Designing a nanobody against a bacterial S4 domain protein

An arginine on a helix is the most distinctive residue of this site on a bacterial RNA-binding S4 domain-containing protein. Arginine offers a partner both a charged tip for hydrogen bonds and a long carbon stem to lean against. Nearby lie a loop bearing leucines and a glutamate, and some short stretches of strand.

The target sequence is: MKLRVDIWLHRARIFKSRTQATEACKEGKIMIGEKFADAHDTVDAGAVIKIRMKGLYRTFRILEAADINLSKKDAPRMYEEITDEATAEKFRQIQESNKLWRESGKREQGGRPTKKDRRDIEKLRGR

The starting nanobody is: QVQLVESGGGLVQPGRSLRLSCAASGYTLPILTMAWYRQAPGKQRELVASISSSGYTHYADSVKGRFTISRDNGKNTVYLQMNSLKPEDTAVYYCNVRGTPYWGQGTQVTVSS

Co-folded model of the target and the binder:
Amino acid sequence: MKLRVDIWLHRARIFKSRTQATEACKEGKIMIGEKFADAHDTVDAGAVIKIRMKGLYRTFRILEAADINLSKKDAPRMYEEITDEATAEKFRQIQESNKLWRESGKREQGGRPTKKDRRDIEKLRGR
Amino acid sequence: QVQLVESGGGLVQPGRSLRLSCAASGYTLPILTMAWYRQAPGKQRELVASISSSGYTHYADSVKGRFTISRDNGKNTVYLQMNSLKPEDTAVYYCNVRGTPYWGQGTQVTVSS
């Protein structure tokens, strides 16, 4: 059964909405095989797609080309990642770095202190 | 309760055939892709074949051309037709609904002269 790629990207939870999936196609971030995808292009099970994420292309084989609403836990069952190992390792390193950055920034309420926070810090130092 | 029941294994001579069956029940979400795995003594469980809900199939290189996976979506049942069996196909065969942590007891296939 064929399914539009923008719908599939949304159902697989690669994008939060179909609109975001459509925009990704327009921005040249989605390839079906060797060709850039239009949002209305269709895919079947077995299709290979490439998706640009954080400056890297990740490669997926579609297992389920169905318009079904799956939970966040189950949505990855619609595909198998087949990204080459070198690229996959780079992506994991970027994700780990981002996680550590967010955790280090929690005390600063989003990583940048407010004007009030800066005054409080400077007042403590001056005393 | 989630259940996976494999059947159809046995002892056969090289070059013979077996047909395995597996029924899945108790799942509350769409089954989607079903698969056969096998585990020989002292080895890790390995993928043998998979079939998507739409009928797309994938096979391990070691079984291509000899094994055929099929399914009956109305019964949530998957089959594995194993032709031209070889001693290296000896293993416990398990089915699994891909992406779920549930396993049955498996069915033993032994290929020996």

Numbering runs sequentially along each chain and follows no antibody scheme. All structures and outcomes here come from computation, and none from experiment. Each mutant is compared with the parent sequence, meaning the best design so far.

At the start, the nanobody uses all three binding loops. CDR1 lies against target E64, L70 and R77. CDR2 hydrogen-bonds to E64 and covers A45, G46 and R61, while CDR3 reaches L63 and R77.

Q: What does L32E do in the binder's CDR1?

A: It is computed to be strongly unfavorable. Binder L32 nestles against target E64, L70 and R77, and with glutamate there the model finds no reliable placement for the nanobody. A negative charge might suit R77, but it probably sits badly beside E64 and the oily L70.

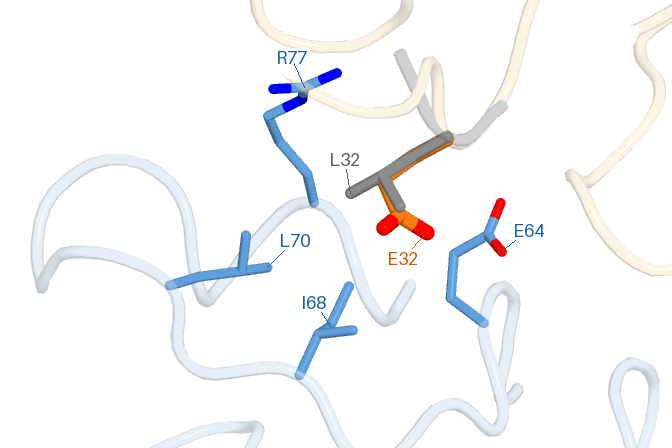
L32E is laid onto the parent's pose, with the old side chain in gray, the new one in orange and target E64, I68, L70 and R77 in blue. Each close-up shows one of several predicted models, with close polar atoms joined by dashes; a bond that most other predictions lack is treated as absent in the text.

Q: How does V97W, at the base of CDR3, fare?

A: It ranks far worse. Binder V97 only grazes target R77, and the mutant has no dependable docked structure. So slight a contact explains little, though tryptophan may be too bulky for the loop to keep its shape.

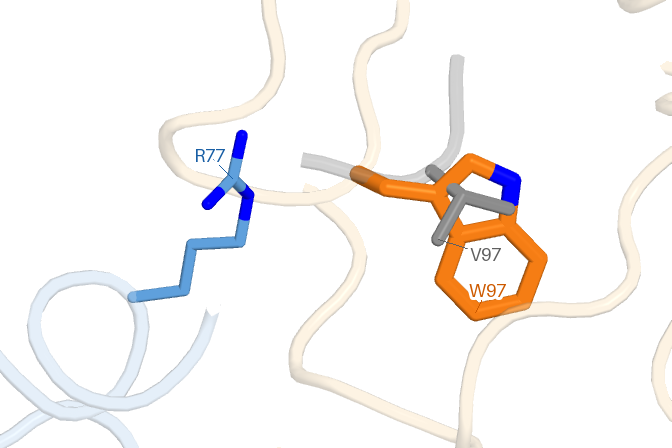
V97W is shown beside target R77.

Q: What about G99P, further along CDR3?

A: The modelled interaction gets much weaker. Binder G99 makes only glancing contact with target R77, yet proline leaves the complex uncertain. Its ring may forbid a backbone shape that glycine allows.

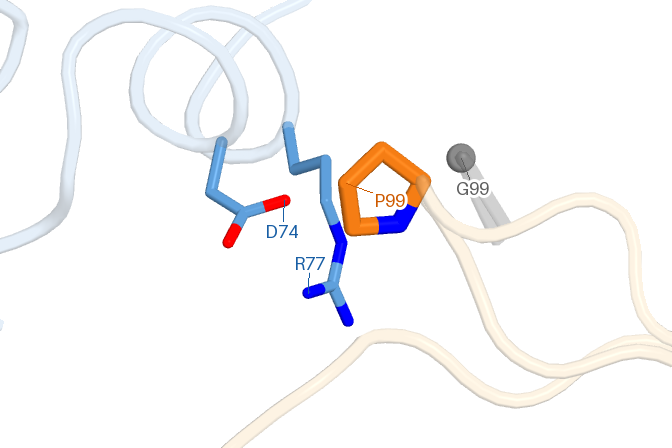
G99P is overlaid on the parent's pose near target D74 and R77.

Q: What happens when L32G removes a CDR1 side chain?

A: The mutant is much less likely to bind, by the model, and has no settled position. Glycine offers nothing to replace the leucine's contact with target E64, L70 and R77, which suggests that this space needs filling.

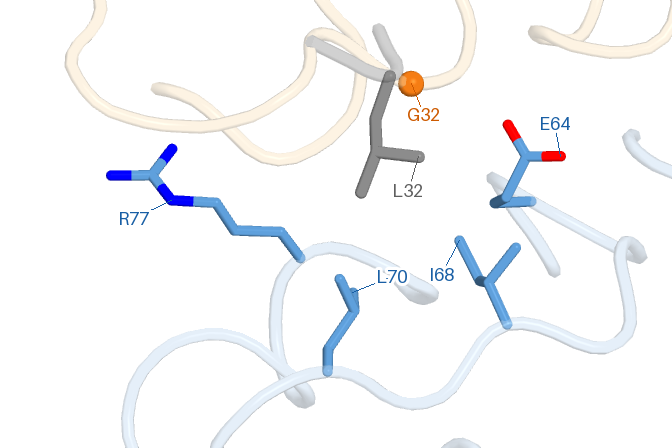
L32G appears among target E64, I68, L70 and R77.

Q: And L32D, at the same position?

A: It ranks far worse, and no clear interface emerges. Aspartate branches at the same carbon as leucine, but it is small and charged. It probably gives up nonpolar contact with target L70 while repelling E64.

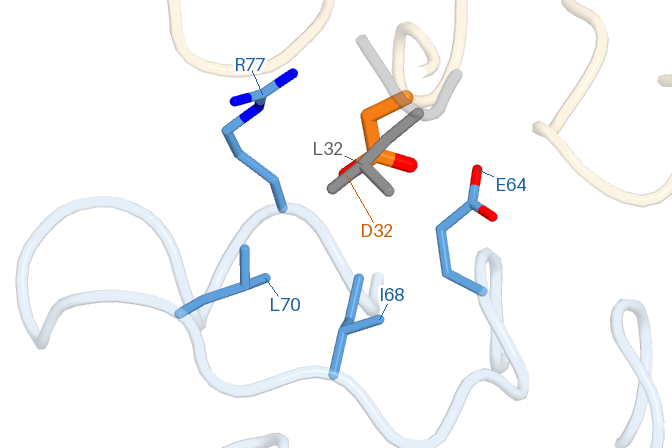
L32D is placed on the parent's pose with target E64, I68, L70 and R77.

Q: What does Y56V do in CDR2?

A: The swap is computed to be highly unfavorable. Binder Y56 spreads its ring over target A45, G46 and R61, whereas the valine mutant cannot be docked with confidence. Valine is probably too short to cover that surface.

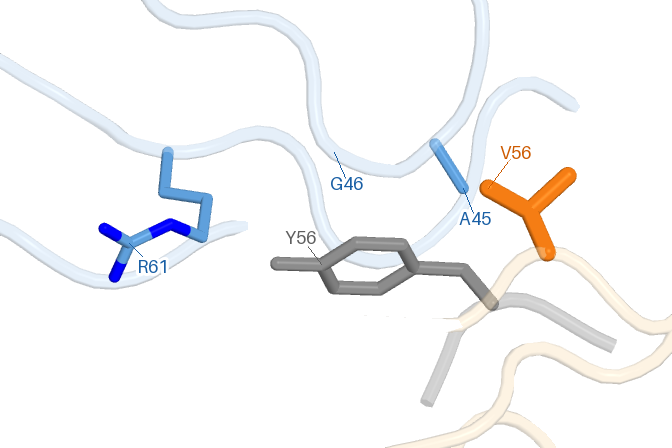
Y56V is shown with target A45, G46 and R61.

Q: How does the polar swap Y56N compare with the parent sequence?

A: The modelled interaction gets far weaker, leaving no trustworthy arrangement. Asparagine can form hydrogen bonds, but like valine it lacks a broad ring to lay over target A45, G46 and R61. That ring is the likely missing ingredient in both mutants.

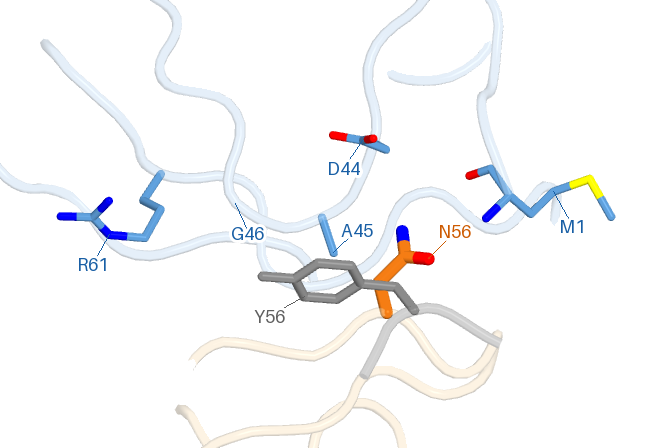
Y56N is drawn with target M1, D44, A45, G46 and R61.

Q: What is the effect of T33I in CDR1?

A: It ranks far worse. Binder T33 hydrogen-bonds to target E64 through its backbone and side chain, and the mutant has no well-defined fit. Isoleucine replaces the hydroxyl with a larger nonpolar group, plausibly a poor neighbor for glutamate.

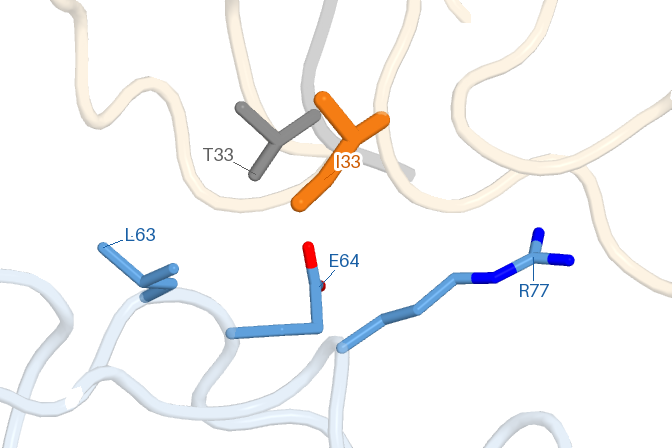
T33I is shown near target L63, E64 and R77.

Q: What if L32I exchanges the CDR1 leucine for its isomer?

A: By the model, this mutant is much less likely to bind, and its placement is uncertain. Isoleucine is just as large and oily but branches closer to the backbone. The fit against target E64, L70 and R77 therefore seems to depend on shape too.

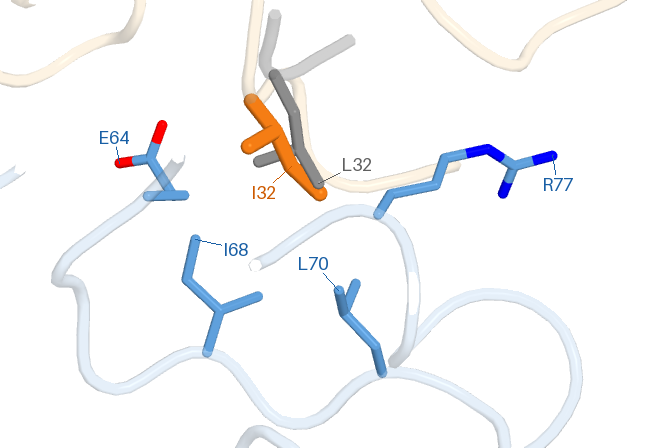
L32I appears with target E64, I68, L70 and R77.

Q: What happens when L29G removes a different CDR1 side chain?

A: The swap is computed to be favorable, and this mutant becomes the parent sequence. Binder L29 only brushes target D74 and R77, and glycine makes no lasting contact. The gains come elsewhere: binder Y27 now hydrogen-bonds to R77, and binder T100 rests against it. Less bulk or more backbone freedom may let the loops settle around the arginine.

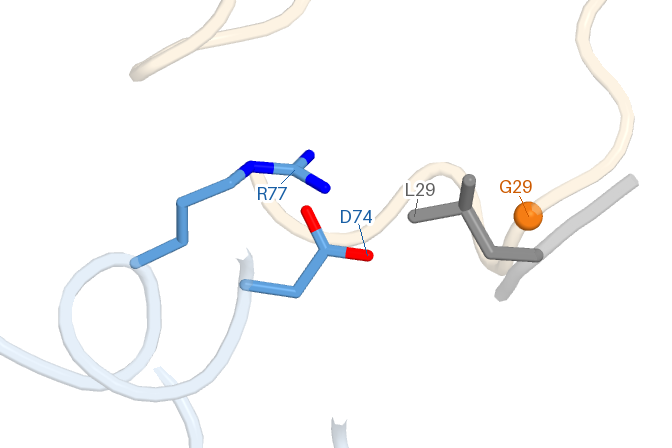
L29G is shown beside target D74 and R77.

Q: How does S52R in CDR2 turn out?

A: It ranks far worse. Binder S52 lightly touches target A45, L63 and E64, and with arginine the model reaches no convincing complex. Although E64 offers an opposite charge, there is probably too little room for so long a side chain.

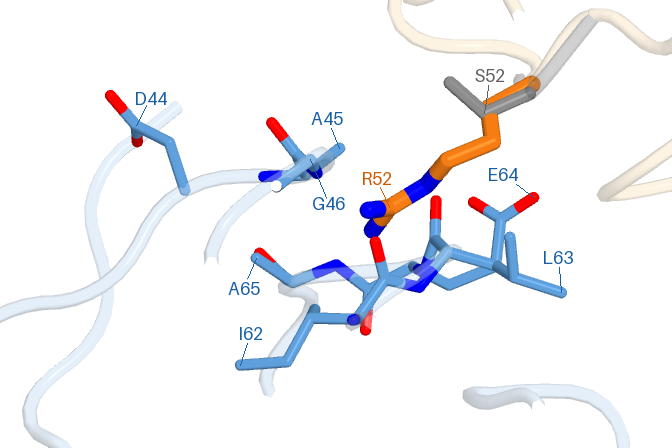
S52R is overlaid on the parent's pose among target D44, A45, G46, I62, L63, E64 and A65.

Q: What does Y27H do at the start of CDR1?

A: It ranks about the same, so the parent sequence keeps tyrosine. Histidine loses the hydrogen bond to target R77 and makes no persistent contact of its own, suggesting that this bond contributes little.

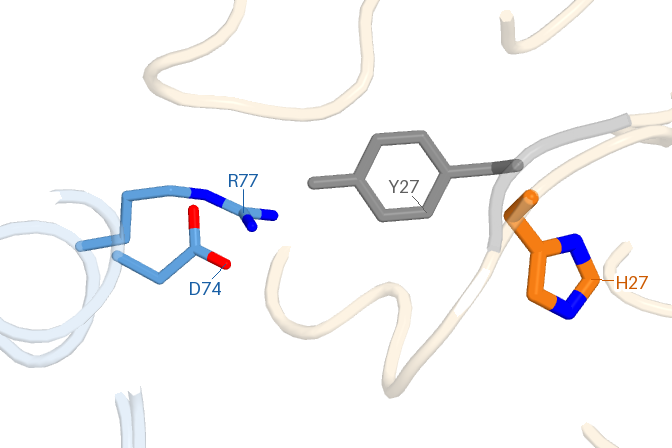
Y27H is drawn with target D74 and R77.

Q: What follows from S53K in CDR2?

A: The modelled interaction gets stronger, and the swap joins L29G in the parent sequence. Lysine keeps the backbone hydrogen bond to target E64 but gives up the one from serine's side chain. Binder S52 now lies against target L63 and bonds to its backbone, while binder P30 gains contact with target D74.

Meanwhile, binder Y27 and the I31 backbone lose their bonds to target R77, and the binder's T33 backbone loses its bond to E64. This mixed exchange offers no single explanation, though a positive charge near E64 may help.

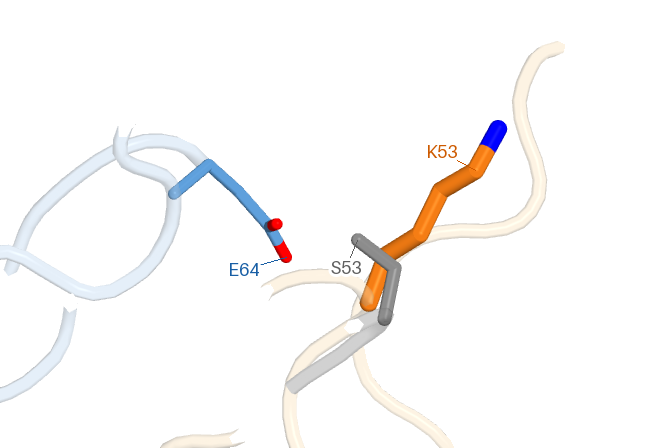
S53K is shown next to target E64.

Q: What about S54W, one position along?

A: It is computed to be very unfavorable. Binder S54 sits snugly against target E64, bonds to it through both backbone and side chain, and also bonds to the backbone of target A65. The mutant has no reliable binding geometry, probably because tryptophan lacks the hydroxyl and crowds this loop.

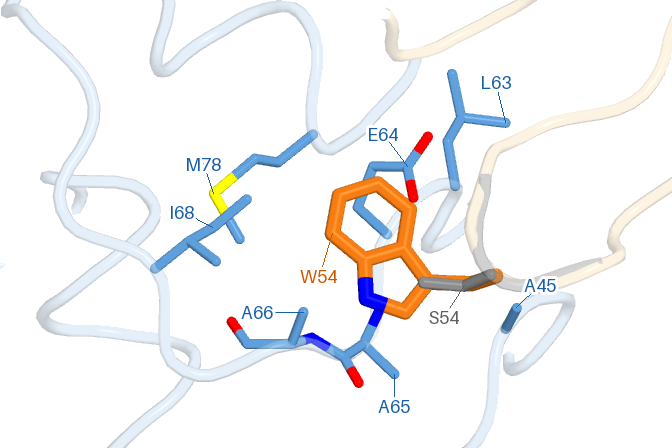
S54W is laid onto the parent's pose with target A45, L63, E64, A65, A66, I68 and M78.

Q: What does Y27F+R98Y+G99Q+P101D do across CDR1 and CDR3?

A: The mutant is more likely to bind, by the model, and all four swaps enter the parent sequence. Binder R98 bonds to target R77 through its backbone, whereas Y98 leans on target L63 and hydrogen-bonds to E80. Binder Q99 lies against R77, where glycine has no stable contact, and the binder's I31 backbone regains its bond to R77.

Binder positions 27 and 101 make no consistent contact before or after. The new CDR3 contacts are a plausible cause, as is less positive charge near the target's arginine, but no swap can be credited alone.

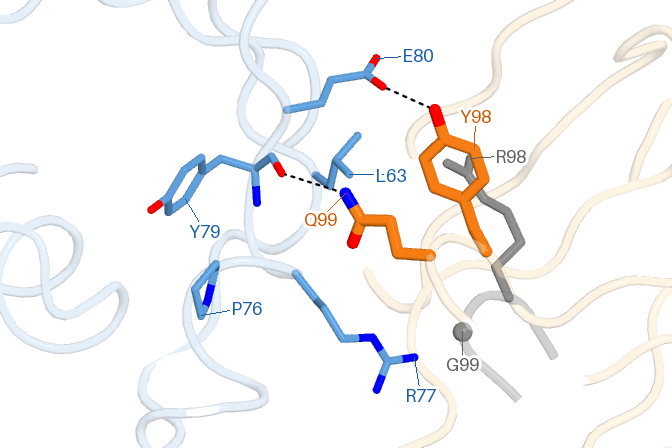
R98Y and G99Q are shown with target L63, P76, R77, Y79 and E80.

Q: What does P30K+T33L+K53S+Q99G do across the three loops?

A: It ranks far worse and yields no credible complex. In the parent sequence, binder P30 touches target L70 and D74 and bonds through its backbone to R77, while binder T33 only skims L63 and E64. The other swaps undo K53, whose backbone bonds to target E64, and Q99, which rests on R77. Losing proline's rigidity or putting a larger nonpolar group at position 33 could hurt, but the effects cannot be separated.

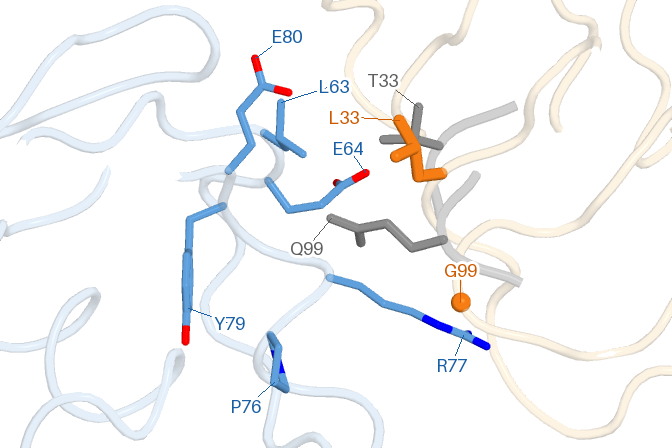
Q99G and T33L appear with target L63, E64, P76, R77, Y79 and E80.

The best design overall carries Y27F+L29G+S53K+R98Y+G99Q+P101D. It ranks far better than the starting nanobody, and its interface is predicted with confidence.

Its sequence is: QVQLVESGGGLVQPGRSLRLSCAASGFTGPILTMAWYRQAPGKQRELVASISKSGYTHYADSVKGRFTISRDNGKNTVYLQMNSLKPEDTAVYYCNVYQTDYWGQGTQVTVSS

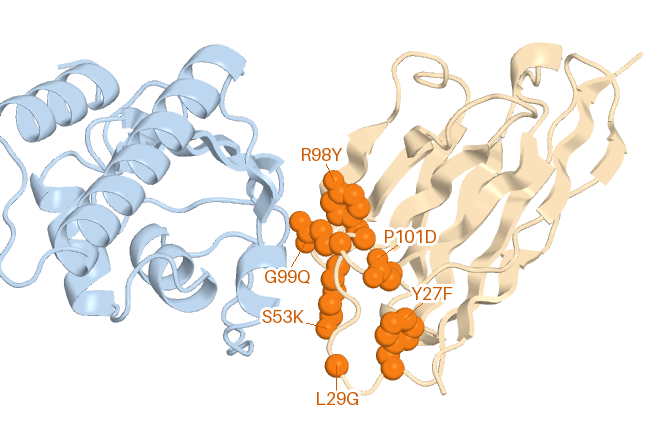
The whole final complex shows the target in pale blue and the binder in pale orange, with side chains that differ from the start as orange spheres.

Around target R77, the predictions favor backbone hydrogen bonds from binder P30 and I31, with leucine at position 32 fitted against E64 and R77. They prefer glycine to leucine at binder position 29, while position 27 tolerates different rings. In CDR3, they favor a combination that sets binder Y98 against target L63 and E80, and Q99 against R77.

Along target L63, E64 and A65, the model favors small hydroxyl side chains at binder positions 52 and 54, with lysine between them. Binder position 56 appears to need a broad ring: in the final design its tyrosine covers target A45, G46, R61 and L63 and hydrogen-bonds to R61.

The predictions argue against acidic, absent or differently branched side chains at binder position 32, smaller ones at 56 and larger nonpolar ones at 33. They also disfavor bulk at 52, 54 or 97 and proline at 99, so even a residue that hardly meets the target may have little freedom to change.